# Editing an antibody Fv against a DUF5615 family PIN-like protein

The target is a DUF5615 family PIN-like protein from Phenylobacterium sp.: MRFLVDESCSRAIADALAGAGHDLLVTSATMPGASDRELADLAVDQDRIVVSENFDFGELAVRDRVPIPGVILLQVASPRMAERVARLLAALDNLGDGTRDYLTIVEQSRIRRRRLR

The starting Fv, numbered sequentially along each chain: VH: EVQLVESGGGLVQPGGSLRLSCAASGYRFRVHPQNWVRQAPGKGLEWVGMILPFNGDIRYNQKFKDRFTISVDKSKNTLYLQMNSLRAEDTAVYYCARGYFSGGKVYFDYWGQGTLVTVSS VL: DIQMTQSPSSLSASVGDRVTITCRASKTISFDLAWYQQKPGKAPKLLIYSAYFLQSGVPSRFSGSGSGTDFTLTISSLQPEDFATYYCQQAYSYPLTFGQGTKVEIK

Backbone model:
Amino acid sequence: MRFLVDESCSRAIADALAGAGHDLLVTSATMPGASDRELADLAVDQDRIVVSENFDFGELAVRDRVPIPGVILLQVASPRMAERVARLLAALDNLGDGTRDYLTIVEQSRIRRRRLR
Amino acid sequence: EVQLVESGGGLVQPGGSLRLSCAASGYRFRVHPQNWVRQAPGKGLEWVGMILPFNGDIRYNQKFKDRFTISVDKSKNTLYLQMNSLRAEDTAVYYCARGYFSGGKVYFDYWGQGTLVTVSS
Amino acid sequence: DIQMTQSPSSLSASVGDRVTITCRASKTISFDLAWYQQKPGKAPKLLIYSAYFLQSGVPSRFSGSGSGTDFTLTISSLQPEDFATYYCQQAYSYPLTFGQGTKVEIK
């Protein structure tokens, strides 16, 4: 799958997605100083699902109706990065392409989904 | 749809100057690297440089840095190449190309049709 | 600058043949490599990026492999529309550089 991983995500999240064979745009090095709207616009043009720990992308997709292909918000309440990574990968294994056109909120023990369009 | 249209090519004498334009449409110009790539007749491709419009970050192939200048007009979604002190070896088709980010690296996913620059006495 | 060397410089093949083109980098470039197709009188078209990812709209008969210094583009069953020149491009470091091209002719 194609993802845009914003600066709110740890390196471990990006590394895990890359290790699973996904096509990533990691914004911290390539888009210095870009706003969340600019990153959302890039995600639209490159047909990338946004992966972020920052709820601003949910707001852009829902309130502002920016046509982001999908948004995955990581809200795993764990101090252990391995658990956050495991929750993300399990959610993607379960949903896959089902994350397209949805705001998907990945929590410690549940996944919440909201259709974007 | 994404469109890139180059213009400004033509015949110029050695030592002359020429300004190329690339009009972009169908995408969010300011968040993509905008590139110049050239191809001498019957030869391969050579990257000239790029600019990222939203922050003005510019990178040149050092071969051209002292003679060529890349700029943008964000209000017109237009990329420019100013070429000075032109030489016969600068004769080429000049393409503009949209940068595609993957893994923190730049590839060229959309290209214009090119504009021919001929440097000849 | 990282030099990219393609082999062969040209080849002829029949429709249905498996065709392979190689690209060698003068330094390791990890997997930061693209393949482009260029038909006469037209701009290049992106086929493969990051050595392995197929660009949207590109037929699945095209595939990429390799890492480090040695990379391969494979066309599993050559079609008449695949007559073109193919270029590799490294994205590992600036300046971005291309191979010299491989011309594929259909018999």
């Amino acid at each position: 799958m194609r993802f845009l991983v914003d600066e709110s995500c740890s390196r471990a999240i990006a590394d895990a997605l890359a290790g699973a064979g996904h096509d990533l745009l990691v914004t911290s090095a390539t888009m210095p100083g870009a706003s969340d709207r600019e990153l959302a616009d890039l995600a639209v043009d490159q047909d990338r699902i946004v992966v972020s720990e920052n709820f601003d992308f949910g707001e852009l997709a829902v309130r502002d109706r920016v046509p982001i292909p999908g948004v995955i918000l990581l809200q795993v309440a764990s101090p252990r990065m391995a658990e956050r990574v495991a929750r993300l990968l399990a959610a993607l294994d379960n949903l896959g392409d089902g994350t397209r056109d949805y705001l998907t909120i990945v929590e410690q023990s549940r996944i919440r989904r909201r259709r974007l369009r | 749809e994404v469109q890139l249209v180059e213009s400004g090519g033509g015949l110029v004498q050695p030592g002359g100057s020429l300004r190329l334009s690339c009009a972009a449409s169908g995408y969010r110009f300011r968040v993509h690297p905008q590139n110049w790539v050239r191809q001498a007749p019957g030869k391969g491709l050579e990257w000239v440089g790029m600019i990222l419009p939203f922050n003005g970050d510019i990178r040149y192939n050092q071969k051209f840095k002292d003679r060529f200048t890349i700029s943008v007009d964000k209000s017109k979604n237009t990329l420019y190449l100013q070429m000075n002190s032109l030489r016969a070896e600068d004769t080429a088709v000049y393409y503009c190309a949209r940068g595609y980010f993957s893994g923190g690296k730049v590839y060229f996913d959309y290209w214009g049709q090119g504009t021919l620059v001929t440097v000849s006495s | 600058d990282i030099q990219m060397t393609q082999s062969p410089s040209s080849l002829s093949a029949s429709v249905g043949d498996r065709v392979t083109i190689t690209c060698r980098a003068s330094k390791t470039i990890s997997f930061d490599l693209a393949w482009y197709q260029q038909k006469p009188g037209k701009a290049p078209k992106l086929l493969i990026y990051s050595a392995y990812f197929l660009q949207s709209g590109v037929p699945s008969r095209f595939s990429g492999s390799g890492s480090g210094t040695d990379f391969t583009l494979t066309i599993s069953s050559l079609q008449p529309e695949d007559f073109a020149t193919y270029y590799c491009q490294q994205a590992y470091s600036y300046p971005l550089t291309f191979g010299q091209g491989t011309k594929v002719e259909i018999k």

All structures and outcomes here are computed, so a prediction rather than an experiment decides how each candidate fares.

## The VH loops CDR-H3 and CDR-H1

The first candidate makes the edit VH S102->Q in CDR-H3, where serine hydrogen-bonds to target D23. There is reason to expect that this makes binding far weaker than in the template, the best design so far. Glutamine cannot be placed reliably. It can also form hydrogen bonds, but is probably too long for this spot. The template keeps serine.

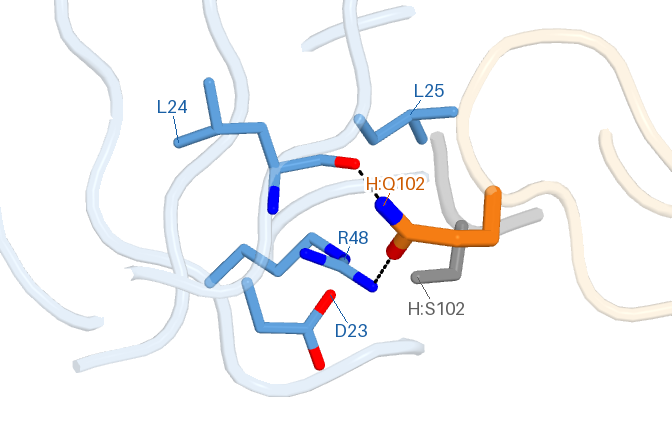
VH S102->Q near target D23, L24, L25 and R48, with the old side chain gray, the new one orange and target residues blue. Here and below, any dashes link polar atoms that lie close in one sampled model; only those that persist from model to model count as bonds in the text.

VH V31->W changes a CDR-H1 valine that rests against target M31, E38 and L42. Bearing this edit, the binder is predicted to bind much less strongly. No dependable bound arrangement emerges, but the large indole plausibly overfills a space that suits valine. The edit is dropped.

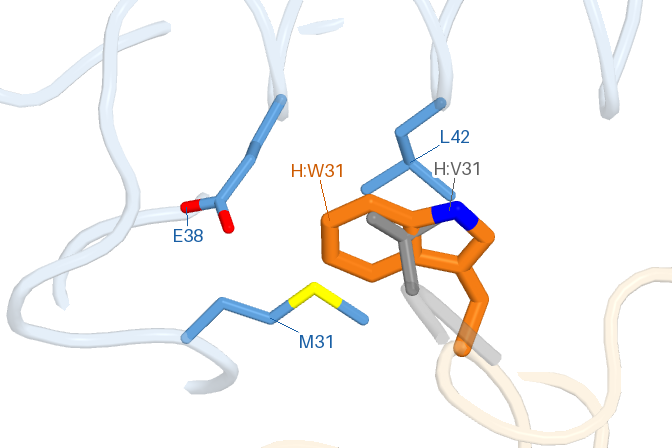
VH V31->W with target M31, E38 and L42.

VH G103->Y adds a side chain to a CDR-H3 glycine whose backbone hydrogen-bonds to that of target L24. The predicted consequence is strengthened binding. Tyrosine keeps that bond, lies against target A18, H22, D23 and L24, and hydrogen-bonds to the H22 backbone. Covering surface that glycine leaves bare seems to outweigh a lost contact between VH F54 and target E38. This candidate becomes the template.

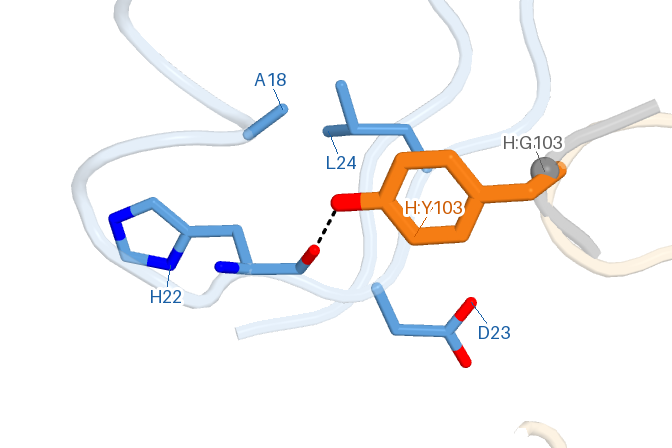
VH G103->Y with target A18, H22, D23 and L24.

VH F101->Q replaces a CDR-H3 phenylalanine whose ring meets target L25, T30 and M31 and whose backbone hydrogen-bonds to target R48. Modelling returns severely impaired binding. The new contacts are uncertain, though a flexible polar amide is probably a poor substitute for a ring on this largely nonpolar patch. Phenylalanine stays.

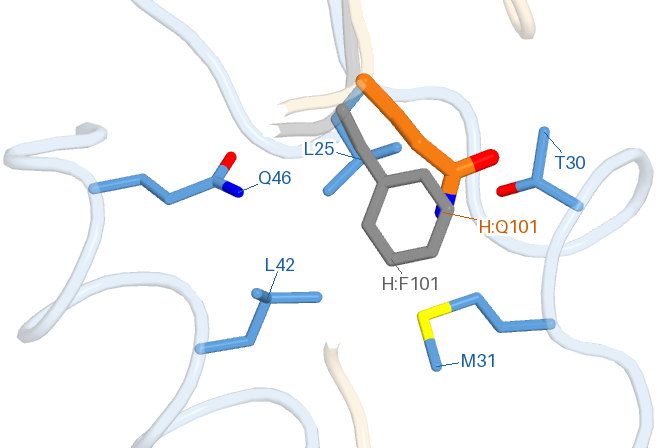
VH F101->Q with target L25, T30, M31, L42 and Q46.

VH S102->T adds a methyl group to the serine that bonds with target D23. In the prediction, this edit within the binding region strongly disfavors binding. Threonine has no trustworthy placement. Since it retains a hydroxyl, the likely trouble is its branch, which may crowd the site or distort the loop. The template is unchanged.

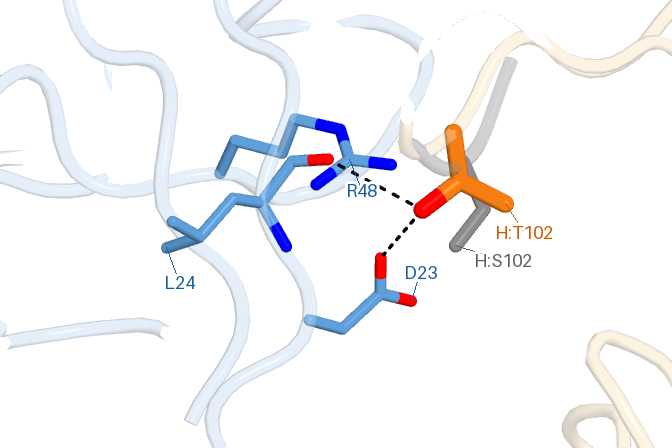
VH S102->T with target D23, L24 and R48.

## The VL loops and their VH neighbours

VL F31->N swaps a CDR-L1 phenylalanine, which has no consistent target contact, for a small amide. With it in place, the target is predicted to be engaged about as well as by the template. Asparagine finds no lasting partner either, which probably explains the indifference, although VH Y103 stops resting against target H22. The edit is not carried forward.

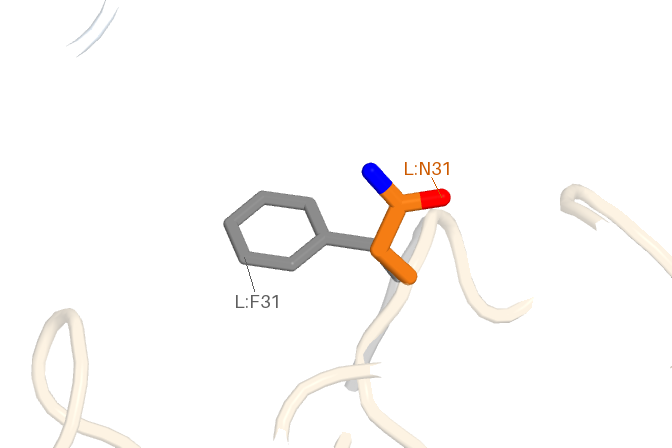
VL F31->N, with no target residue close enough to be drawn.

VH V31->H puts an imidazole where valine touches target M31, E38 and L42. There is reason to expect much weaker binding from this edit. The modelled complex is too uncertain to show new contacts. Histidine and tryptophan differ in polarity but both exceed valine in size, which suggests that the site needs a compact side chain. Valine remains.

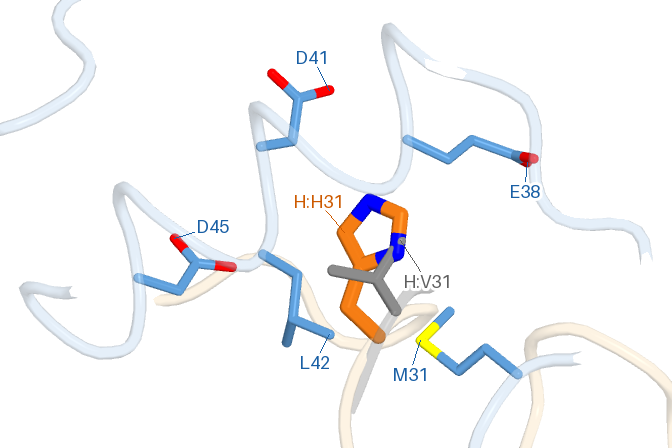
VH V31->H with target M31, E38, D41, L42 and D45.

VH S102->V exchanges the serine bonded to target D23 for a branched hydrocarbon. Carrying valine here, the binder is computed to bind far less strongly. Its position on the target is unresolved. Valine lacks the hydroxyl, but what it shares with glutamine and threonine is extra bulk, so limited room is the simplest inference. The template retains serine.

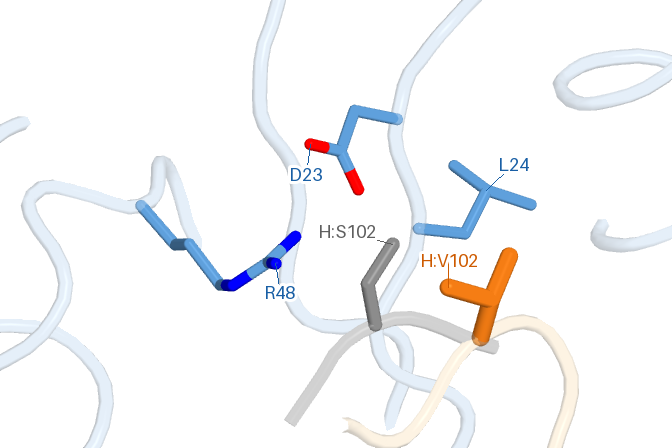
VH S102->V with target D23, L24 and R48.

VL F53->Y adds a hydroxyl to a CDR-L2 ring that lies against target H22 and D23. The computed consequence is greatly weakened binding. Tyrosine hydrogen-bonds to the backbone of target G21 and H22 and still touches D23, but neither it nor VH Y103 now nestles against target H22. The new bonds may come at the price of a close fit. The edit is set aside.

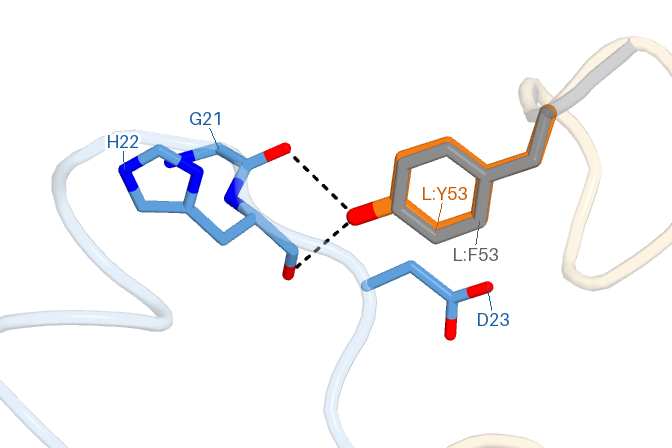
VL F53->Y with target G21, H22 and D23.

## CDR-H1 and the surrounding loops

VH H32->S shortens a CDR-H1 residue that touches and hydrogen-bonds to target D45. The model indicates improved binding. Serine only grazes target L42 and D45, yet contacts appear elsewhere: VH V31 meets target D41, VH F54 regains target E38, and VH Y100 hydrogen-bonds to target R2. A smaller residue may let the neighbouring loops settle closer, repaying the lost bond. This candidate is the new template.

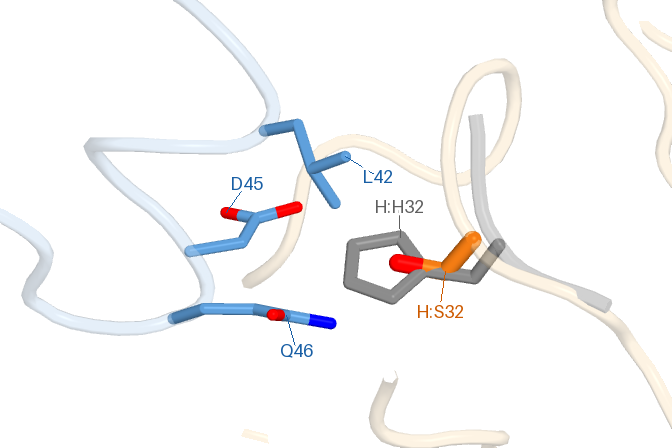
VH H32->S with target L42, D45 and Q46.

VH V106->I lengthens a CDR-H3 valine that makes no persistent contact with the target. The edit has a roughly neutral influence on predicted binding. Isoleucine also lacks a stable contact, so its extra carbon presumably has no target surface to cover. The template keeps valine.

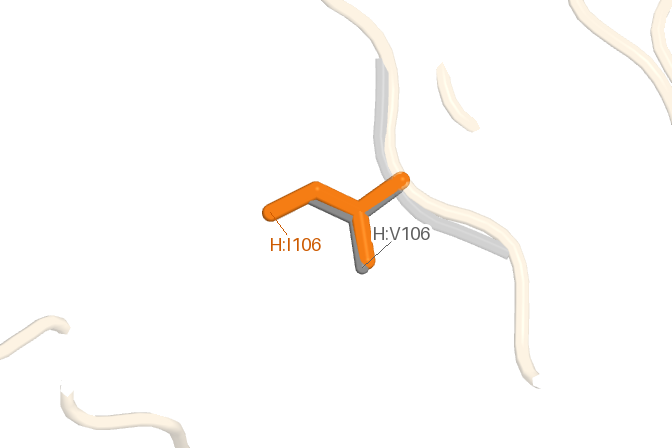
VH V106->I, with no target residue near enough to be shown.

VL F31->N returns, now on the template containing VH S32, where the phenylalanine still has no regular target partner. With asparagine in place, modelled engagement is about as good as the template's. Again no lasting contact forms, supporting the view that this position contributes little. The edit is not retained.

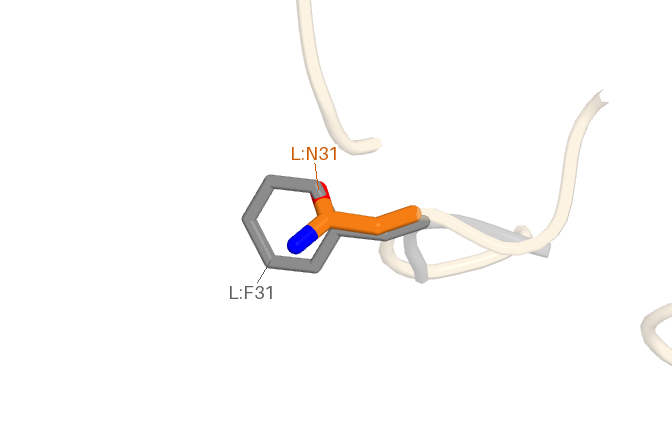
VL F31->N, without any target residue in drawing range.

VH S32->Y places a phenol ring where serine lightly brushes target L42 and D45. There is reason to expect that this makes binding far weaker. Tyrosine cannot be located with confidence. Serine, histidine and tyrosine fare progressively worse as they grow, which points to a shortage of space. Serine stays.

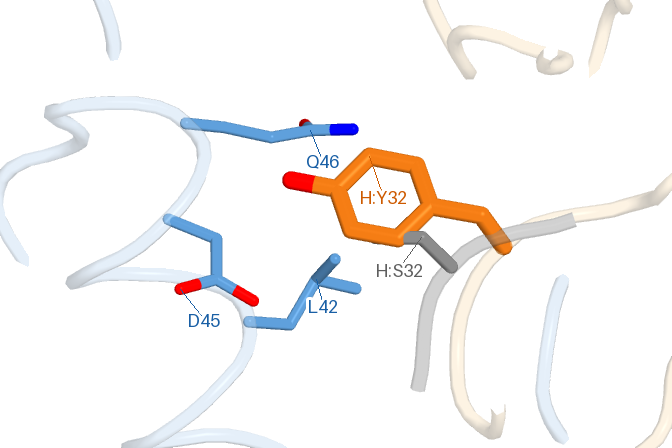
VH S32->Y with target L42, D45 and Q46.

VL F53->Y is also repeated on the current template, whose phenylalanine still contacts target H22 and D23. Bearing this edit, the binder is again expected to bind much less strongly. Tyrosine bonds to the backbone of target G21 and H22 and keeps touching D23, while VH Y100 and VL Y49 lose their hold on target R2. Both attempts give up this ring's close contact with target H22 and disturb neighbours, suggesting that the hydroxyl shifts the local fit. Phenylalanine remains.

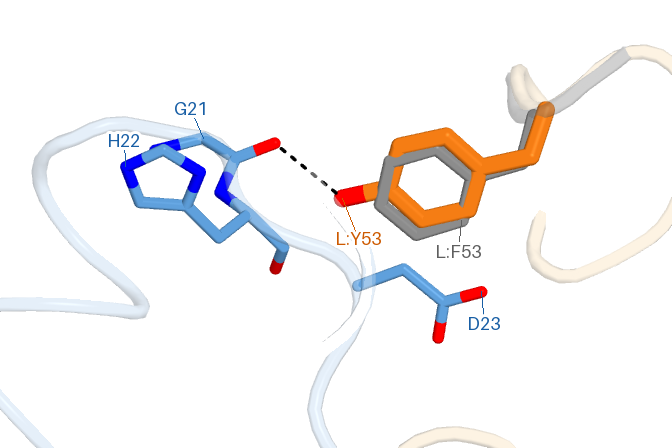
VL F53->Y beside target G21, H22 and D23.

## The CDR-H2 loop

VH F54->Y adds a hydroxyl to a CDR-H2 ring that sits against target M31, A34 and E38. With it in place, the target is predicted to be engaged better than by the template. Tyrosine preserves those contacts and adds hydrogen bonds to the backbone of target M31 and P32. Unlike at VL position 53, the hydroxyl apparently reaches its partners without costing the ring its seat. The edit is kept.

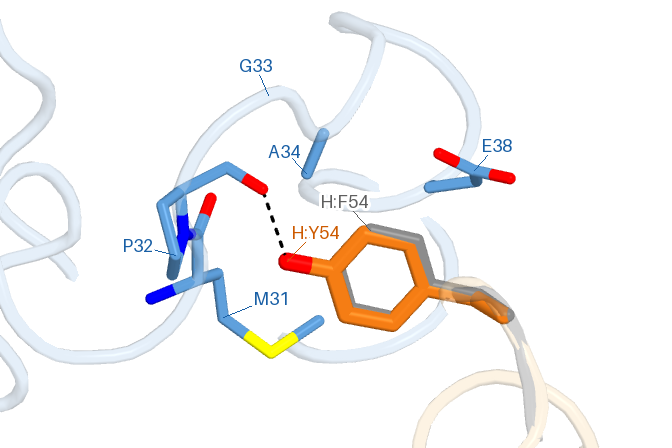
VH F54->Y with target M31, P32, G33, A34 and E38.

## The whole interface

The best design combines VH G103->Y, VH H32->S and VH F54->Y. Its interface is modelled with confidence, and its predicted binding is far better than that of the starting Fv.

Its sequence: VH: EVQLVESGGGLVQPGGSLRLSCAASGYRFRVSPQNWVRQAPGKGLEWVGMILPYNGDIRYNQKFKDRFTISVDKSKNTLYLQMNSLRAEDTAVYYCARGYFSYGKVYFDYWGQGTLVTVSS VL: DIQMTQSPSSLSASVGDRVTITCRASKTISFDLAWYQQKPGKAPKLLIYSAYFLQSGVPSRFSGSGSGTDFTLTISSLQPEDFATYYCQQAYSYPLTFGQGTKVEIK

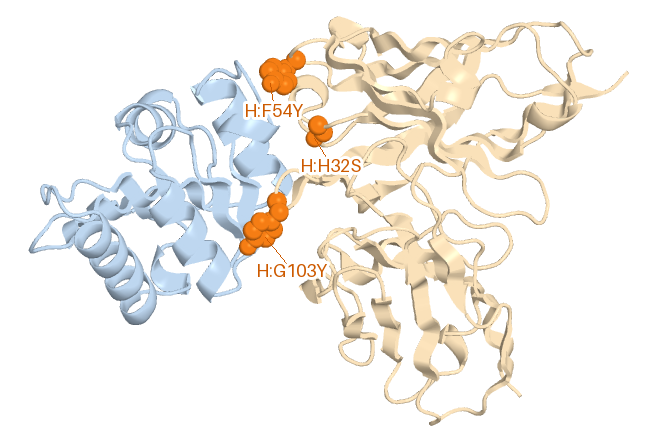
The final complex, with the target pale blue, the binder pale orange and side chains that differ from the start as orange spheres.

The predictions favor an interface built around CDR-H3. VH F101 supplies a nonpolar ring for target L25, T30, M31 and L42, VH S102 offers a small, unbranched hydrogen-bond donor to target D23, and VH Y103 covers target A18, D23 and L24 while bonding to the nearby backbone. In CDR-H1 they favor small residues, with a compact valine at VH 31 and a serine at VH 32. The flanking rings have different preferences: tyrosine at VH 54, reaching the backbone of target M31 and P32, and phenylalanine at VL 53, against target H22 and D23.

Polar contacts complete the modelled interface, although no edit tests their importance. VH R28 and VH R30 form salt bridges with target D41 and E38 respectively, with VH R28 also lying near the like charge of target R37. VH Y100 and VL Y49 hydrogen-bond to target R2 and D23, and VH Y100 also bonds to target R48.

The edits tried at VL 31 and VH 106, which lack stable target contacts, make little computed difference. The predictions argue against bulky rings at VH 31 or VH 32, enlarging VH S102, replacing the VH F101 ring with a polar amide, and adding a hydroxyl to VL F53. They favor new hydrogen bonds where the residue making them also keeps its close fit against the target.